The nanobody covers a helical face of its target, together with the neighboring strand and a little of the adjoining loop, a surface that mixes charged and aliphatic side chains. The target is a HicB-like antitoxin domain-containing protein from Gammaproteobacteria. None of the binders here has been made or assayed, and all structures and binding effects are computed.

Target sequence: MPYPAHITTIDEENGQKAHRIEIGDFDNLHVTATTKEEAVHRASEVLLRTLAIAAQKGERVPSPGALPVNDPDYIMICPLNPGSTPL

Starting nanobody: QVQLQESGGGLVQAGGSLRLSCAASGSIFRIFDMGWYRQAPGKEREFVAAISRRGRTDYADSVKGRFTISRDNAKNTVYLQMNSLKPEDTAVYYCAVLLDINLPPVYWGQGTQVTVSS

Predicted complex (target, then binder):
Amino acid sequence: MPYPAHITTIDEENGQKAHRIEIGDFDNLHVTATTKEEAVHRASEVLLRTLAIAAQKGERVPSPGALPVNDPDYIMICPLNPGSTPL
Amino acid sequence: QVQLQESGGGLVQAGGSLRLSCAASGSIFRIFDMGWYRQAPGKEREFVAAISRRGRTDYADSVKGRFTISRDNAKNTVYLQMNSLKPEDTAVYYCAVLLDINLPPVYWGQGTQVTVSS
Repeated sequence: MPYPAHITTIDEENGQKAHRIEIGDFDNLHVTATTKEEAVHRASEVLLRTLAIAAQKGERVPSPGALPVNDPDYIMICPLNPGSTPL
Repeated sequence: QVQLQESGGGLVQAGGSLRLSCAASGSIFRIFDMGWYRQAPGKEREFVAAISRRGRTDYADSVKGRFTISRDNAKNTVYLQMNSLKPEDTAVYYCAVLLDINLPPVYWGQGTQVTVSS
């Protein structure tokens, strides 16, 4: 089940970029990485791990919120790709 | 439920080596990142090392080049190889389950004592 997430790009002091993805339906659930691709991948993993812990505890999870219309900084994060084989 | 059991701690002389193991119960171990933390008496628990599900590693500066984290997903086990041990490495070492390397741990082991003598 995909969840909407907000992506922010920040210029760091060392000249590198940071890409922060926050999954707003969950409290304080976010990742930061130096590429958007890594940030998306880690956000998918964090989402899956959060859902797995809730399932183990028998706890409810929030339903996904609506994707904001006309906001290009929102993307959908899917928990389905955490099984990718390590390189 | 995930449960963590550390082993391999003990008394070792300075310059020596120890290998810590952390066995995790539960079928979902493979999807999590894992870490090692330590706490010396009177100090706060501090990060030592982490390993991602995919095998990427990160280390505290104080242990880089001396400690190696690894994982065996078939055995649901994480290891910490500690070489060139110093008295400053004396602490209780905790295995931890991580949502992400940059987020606080979600499960902790009970800890194993490592004592490094002069």

Residues are numbered sequentially along each chain, without an antibody numbering scheme. The starting nanobody serves as the first lead.

## Design 1: N102I

Binder Asn102, in CDR3, only grazes target Thr32 and Arg42. If N102I were made, binding would probably be improved. The isoleucine lies against the target strand at His30, Val31 and Thr32, and binder Leu103 gains contact with target Val46, though binder Arg56 loses its salt bridge to target Glu38. A branched hydrocarbon likely covers this strand better than a polar amide does. This design becomes the current lead.

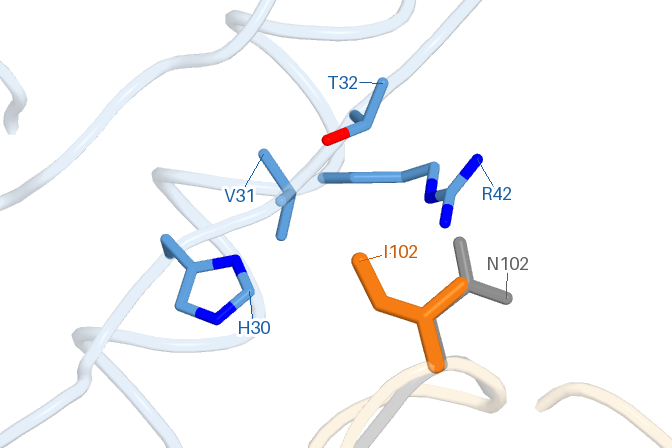
N102I beside target His30, Val31, Thr32 and Arg42, with the old side chain in gray, the new one in orange and target residues in blue. Throughout, dashed lines are the polar contacts of just the one model drawn; the text goes by what most predictions agree on, which may be fewer bonds.

## Design 2: R53I

The binder is altered by R53I, replacing a CDR2 arginine that rests on target Pro82. Its predicted grip stays about as it was. Ile53 only brushes target Glu45 and Arg49, and the bridge from binder Arg56 to target Glu38 returns. Gain and loss may offset each other, and the edit is not kept.

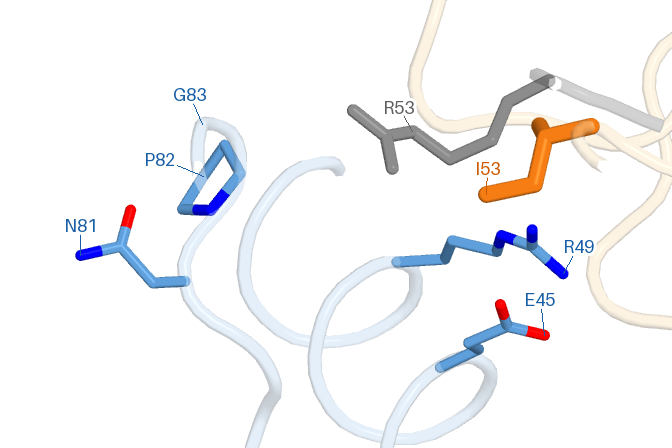
R53I near target Glu45, Arg49 and Pro82.

## Design 3: D100N

Binder Asp100, in CDR3, sits against target Val31 and Val46 and forms a salt bridge with target Arg42. The D100N variant's predicted affinity decreases sharply, and no reliable bound structure emerges. Asparagine has nearly the shape of aspartate but no charge, which suggests that the ion pair is what matters. Asp100 stays.

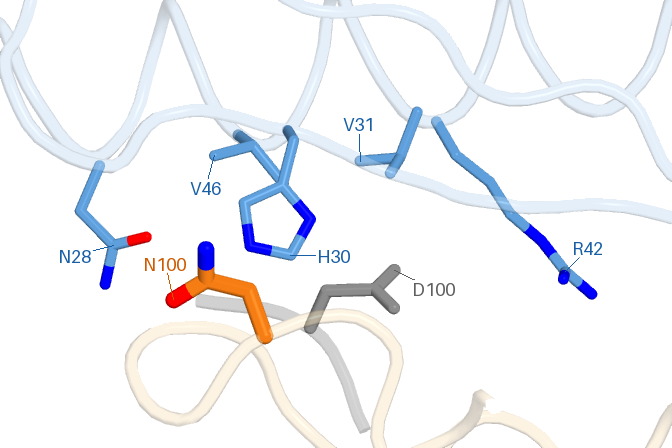
D100N among target Val31, Arg42 and Val46.

## Design 4: L99W

Binder Leu99, in CDR3, lies against target Arg49 and makes a backbone hydrogen bond with it. Once L99W is introduced, the nanobody is expected to become a much weaker binder. Its placement on the target is too uncertain to assign contacts. The indole may be too bulky for a site where the loop approaches the helix so closely. Leu99 stays.

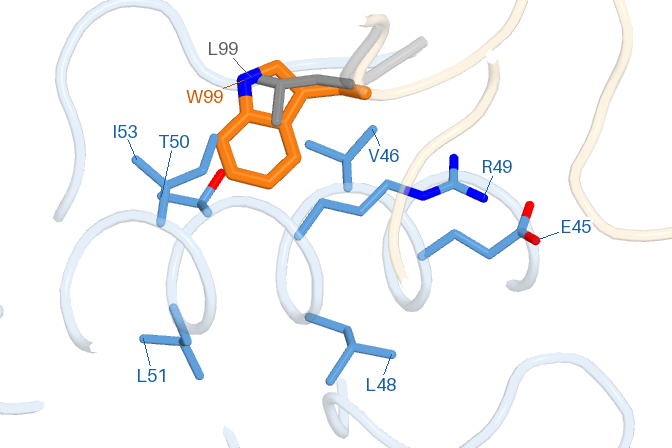
L99W laid onto the earlier design's pose, near target Val46, Arg49, Thr50 and Ile53.

## Design 5: Y107F

Y107F removes the hydroxyl from a CDR3 tyrosine that leans on target Ile53. In summary, the prediction is a setback. Phe107 still meets target Ile53 and also reaches Lys57, while binder Ile31 picks up target Leu48. These added contacts do not explain the decline. The current lead keeps Tyr107.

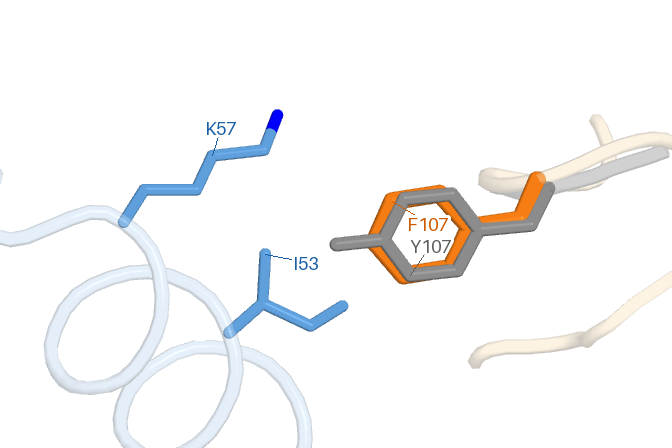
Y107F beside target Ile53 and Lys57.

## Design 6: F32Y

Binder Phe32, in CDR1, rests on target Arg49 and Ile53. Computationally, the binder carrying F32Y binds far less favorably than the current lead, and it has no dependable bound arrangement. The added hydroxyl may crowd the helix or be buried without a hydrogen-bond partner. Phe32 is retained.

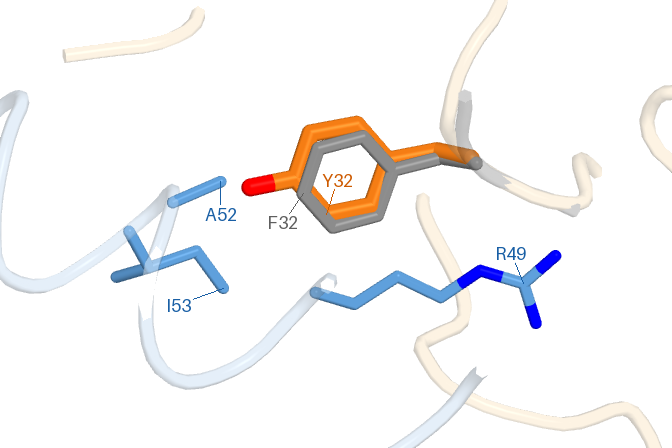
F32Y laid onto the earlier design's pose, beside target Arg49, Ala52 and Ile53.

## Design 7: L99D and L103R

In the binder's CDR3, Leu99 contacts target Arg49, and Leu103 contacts target His30 and Val46. If L99D and L103R were made together, binding would probably be severely compromised. The complex cannot be modelled with confidence. Both edits put charge where a leucine was packed, which likely carries a desolvation cost, but their effects cannot be separated. Neither is kept.

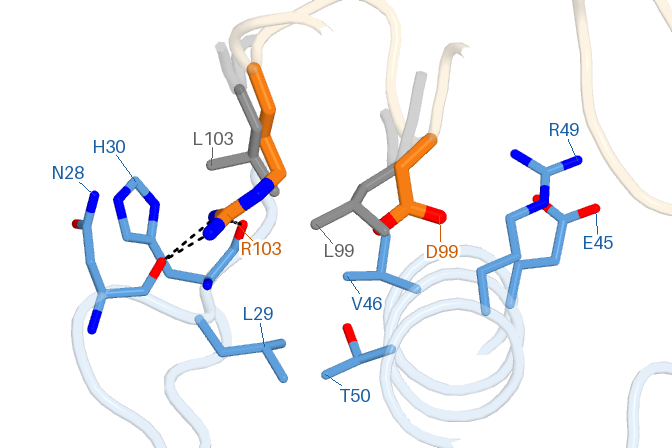
L99D and L103R with target His30, Glu45, Val46 and Arg49.

## Design 8: I102D

The binder is altered by I102D, at the CDR3 position covering target His30, Val31 and Thr32. Its modelled grip is thereby loosened. Asp102 forms a salt bridge with target Arg42 but gives up the strand packing. Binder Asp100 also loses target Val31, and binder Tyr107 loses target Ile53. A second carboxylate for an already paired arginine seems worth less than nonpolar cover of the strand, so Ile102 stays.

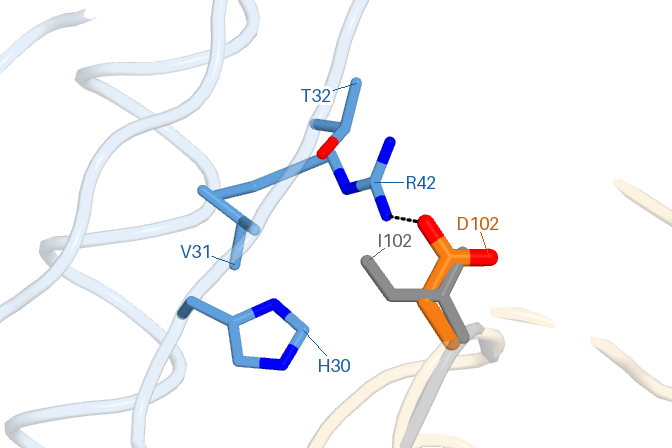
I102D beside target His30, Val31, Thr32 and Arg42.

## Design 9: R53N and R54Y

In the binder's CDR2, Arg53 touches target Pro82, and Arg54 hydrogen-bonds to target His41. With R53N and R54Y together, predicted affinity is roughly maintained. Asn53 hydrogen-bonds to target Arg49, Tyr54 skims target Glu45, and binder Arg56 regains target Glu38. The loop appears able to trade one set of contacts for another. The current lead is unchanged.

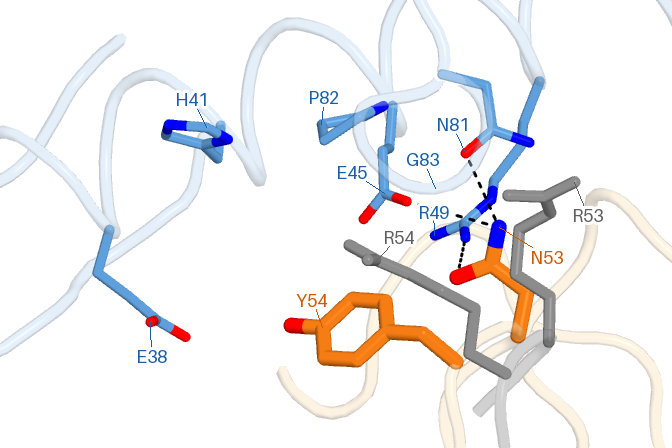
R53N and R54Y near target Glu38, His41, Glu45, Arg49 and Pro82.

## Design 10: D33S and Y107G

Binder Asp33, in CDR1, forms a salt bridge with target Arg49 while lying near the like-charged target Glu45. Binder Tyr107 covers target Ile53. Once D33S and Y107G are introduced, the nanobody is predicted to become a far weaker binder, with no trustworthy placement on the target. Losing the ion pair, the aromatic ring or both could be responsible. Both edits are dropped.

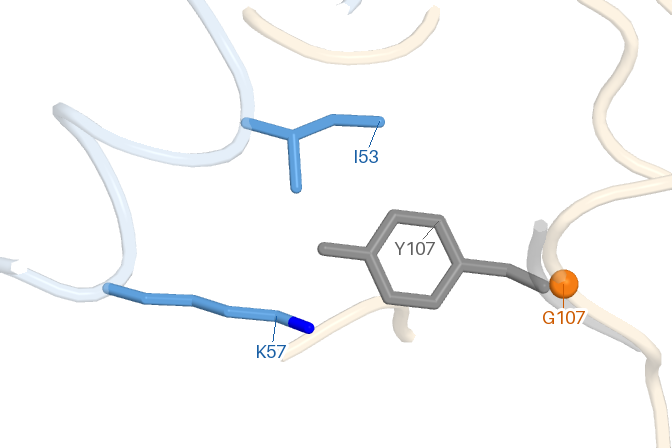
Y107G laid onto the earlier design's pose, beside target Ile53 and Lys57.

## Design 11: S27Y

Binder Ser27, in CDR1, makes only glancing contact with target Gln56. The computed verdict for S27Y is an improvement. Tyr27 touches that glutamine just as lightly. Elsewhere, binder Ile31 gains target Leu48, binder Arg56 bridges to target Glu38, and binder Arg53 leaves target Pro82. The ring's own contacts do not explain the gain, although it may influence how the loops settle. This design becomes the current lead, carrying N102I and S27Y.

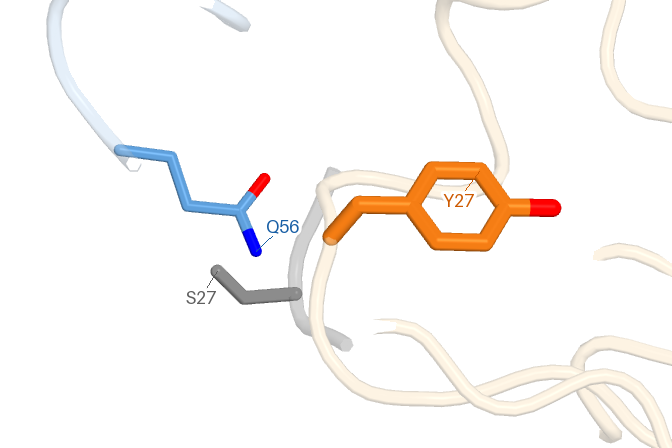
S27Y near target Gln56, with the old binder laid onto the new pose.

## Design 12: R53I

In the current lead, binder Arg53 lies against target Glu45 and forms a salt bridge with it, close to the like-charged target Arg49. Computationally, the binder carrying R53I binds less favorably than the current lead. Binder Ile53 and Ile31 both meet target Pro82, and binder Arg54 pairs with target Glu45, but binder Ile102 loses target His30. The edit was neutral in Design 2 and may cost more here because it now removes a salt bridge. This design is set aside.

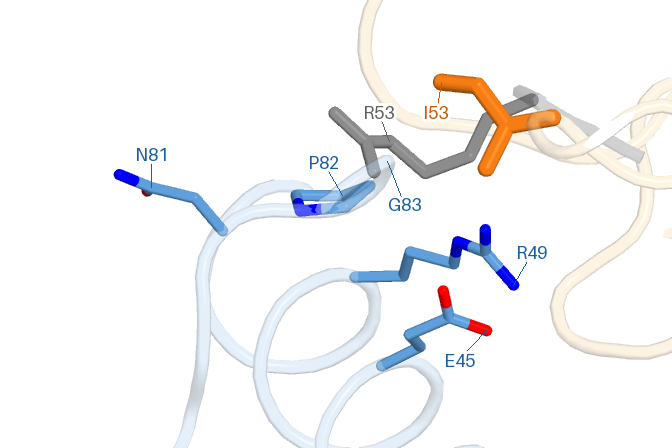
R53I with target Glu45, Arg49 and Pro82.

## Design 13: R30S

Binder Arg30, in CDR1, has no persistent contact with the target. If R30S were made, binding would probably be about the same. Serine finds no lasting partner either, so this side chain likely contributes little to the interface. The current lead keeps Arg30.

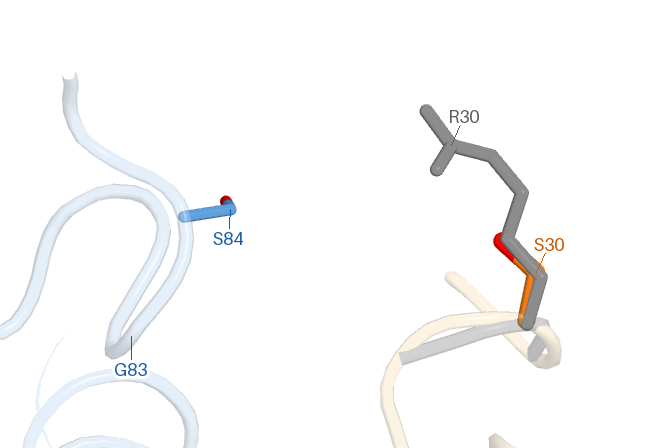
R30S with target Gly83 and Ser84.

## Design 14: R53I and D58N

The binder is altered in CDR2 by R53I and D58N, replacing the arginine paired with target Glu45 and an aspartate with no stable target contact. Its predicted grip is thereby tightened. Ile53 only brushes target Glu45 and Arg49, Asn58 makes no lasting contact, and binder Arg54 takes up the salt bridge to target Glu45.

Design 12 differs only in lacking D58N, so that edit appears to help when Ile53 is present. The contacts do not show why, since the Arg54 bridge forms in both designs. Both edits join the current lead.

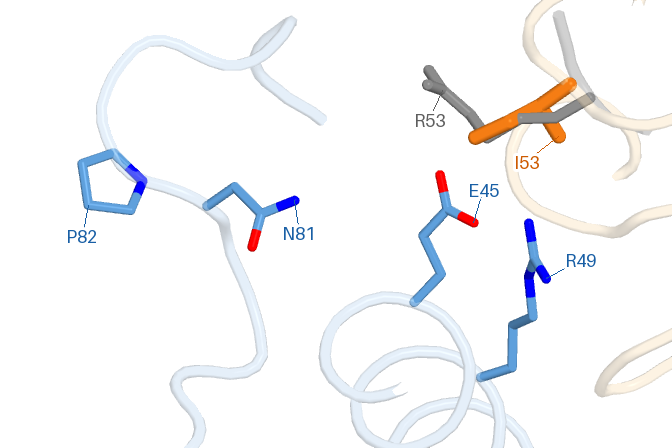
R53I beside target Glu45, Arg49, Asn81 and Pro82.

## Design 15: L103I

Binder Leu103 nestles against target His30 and Val46, spanning strand and helix. The L103I variant's computed affinity decreases steeply. Ile103 hardly reaches either residue, and binder Ile102 also loses target His30. Isoleucine is similarly nonpolar but branches closer to the backbone, so shape is the likely problem. Leu103 stays.

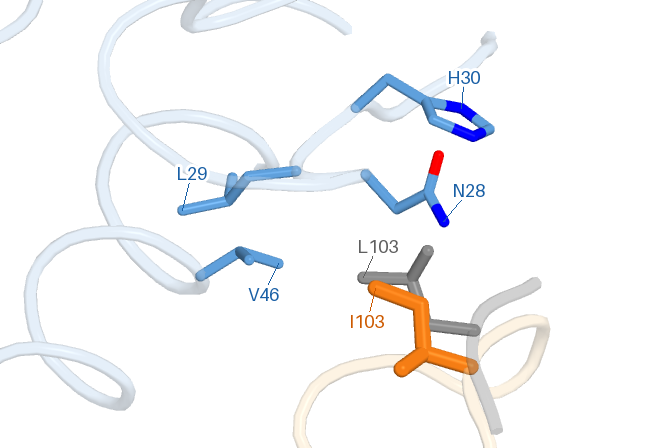
L103I near target Asn28, Leu29, His30 and Val46.

## Design 16: R56Y and L103S

Binder Arg56, in CDR2, pairs with target Glu38, while binder Leu103 contacts target His30 and Val46. Once R56Y and L103S are introduced, the nanobody is expected to bind much more weakly. Neither new side chain holds a target contact. Binder Asp100 loses target Val31, and binder Ile102 loses target His30 and Val31. Removing the leucine may unsettle CDR3, though the lost salt bridge could also contribute. Neither edit is carried forward.

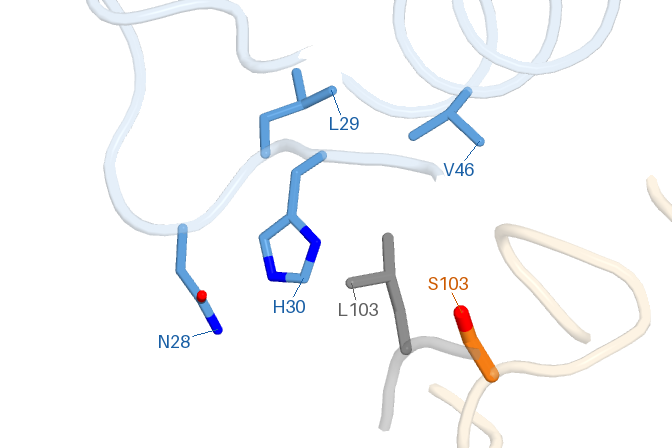
L103S near target Asn28, Leu29, His30 and Val46.

## Design 17: Y27S

Y27S restores the starting serine where binder Tyr27 grazes target Gln56. The predicted result is a setback. Ser27 makes the same faint contact, so the interface again offers no explanation, but the result agrees with Design 11 in a different background. Tyr27 stays.

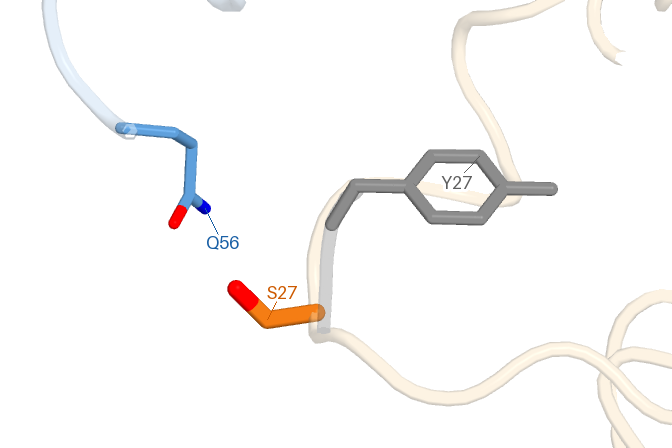
Y27S near target Gln56, with the old binder laid onto the new pose.

## Design 18: L103H

L103H puts an imidazole where binder Leu103 meets target His30 and Val46. Computationally, this binder compares unfavorably with the current lead. His103 hydrogen-bonds to the backbone of target Asn28, but binder Asp100 loses target Val31, and binder Ile102 loses target Val31 and Thr32. One polar bond apparently does not repay the lost packing. The edit is dropped.

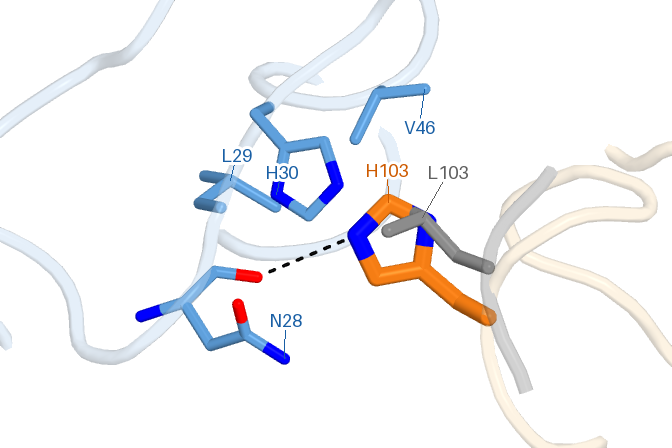
L103H near target Asn28, Leu29, His30 and Val46.

## The final design

Design 14 is the best overall. It carries S27Y, R53I, D58N and N102I, has a confidently modelled interface, and is predicted to bind far better than the starting nanobody.

Final sequence: QVQLQESGGGLVQAGGSLRLSCAASGYIFRIFDMGWYRQAPGKEREFVAAISIRGRTNYADSVKGRFTISRDNAKNTVYLQMNSLKPEDTAVYYCAVLLDIILPPVYWGQGTQVTVSS

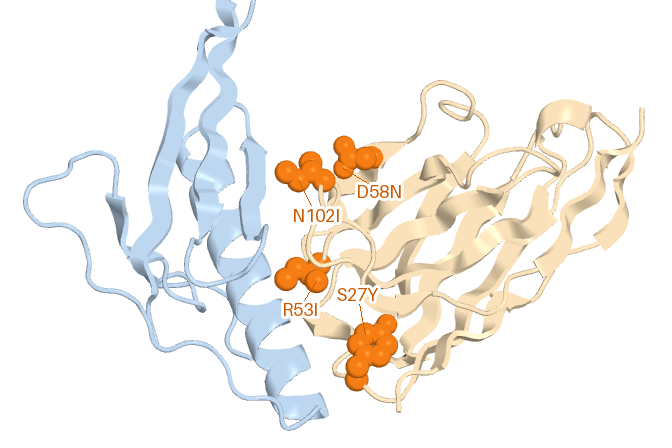
The whole final complex, with the target in pale blue, the binder in pale orange and the side chains that differ from the start as orange spheres.

## What this target wants from a binder

The predictions favor a CDR3 that combines fitted nonpolar side chains with a well-placed negative charge. Binder Ile102 covers the target strand from His30 to Thr32, binder Leu103 spans target His30 and Val46, and binder Asp100 pairs with target Arg42. Along the helix, they favor keeping binder Leu99 and Phe32 against target Arg49, and binder Phe32 and Tyr107 against target Ile53. Binder Asp33 also pairs with target Arg49, although no design isolates its contribution.

CDR2 appears more adaptable. Its Arg54 and Arg56 pair with target Glu45 and Glu38 in the final model, while the effect of isoleucine at binder position 53 depends on the rest of the sequence. The predictions also favor binder Tyr27 and, alongside Ile53, Asn58, for reasons that direct contacts do not reveal.

The binder changes they argue against are neutralizing Asp100, placing polar residues at 102 or 103, enlarging Leu99 to tryptophan, and trading packing for a lone salt bridge or hydrogen bond. Even conservative swaps need care at the packed positions, where F32Y, L103I and Y107F are all predicted to weaken binding.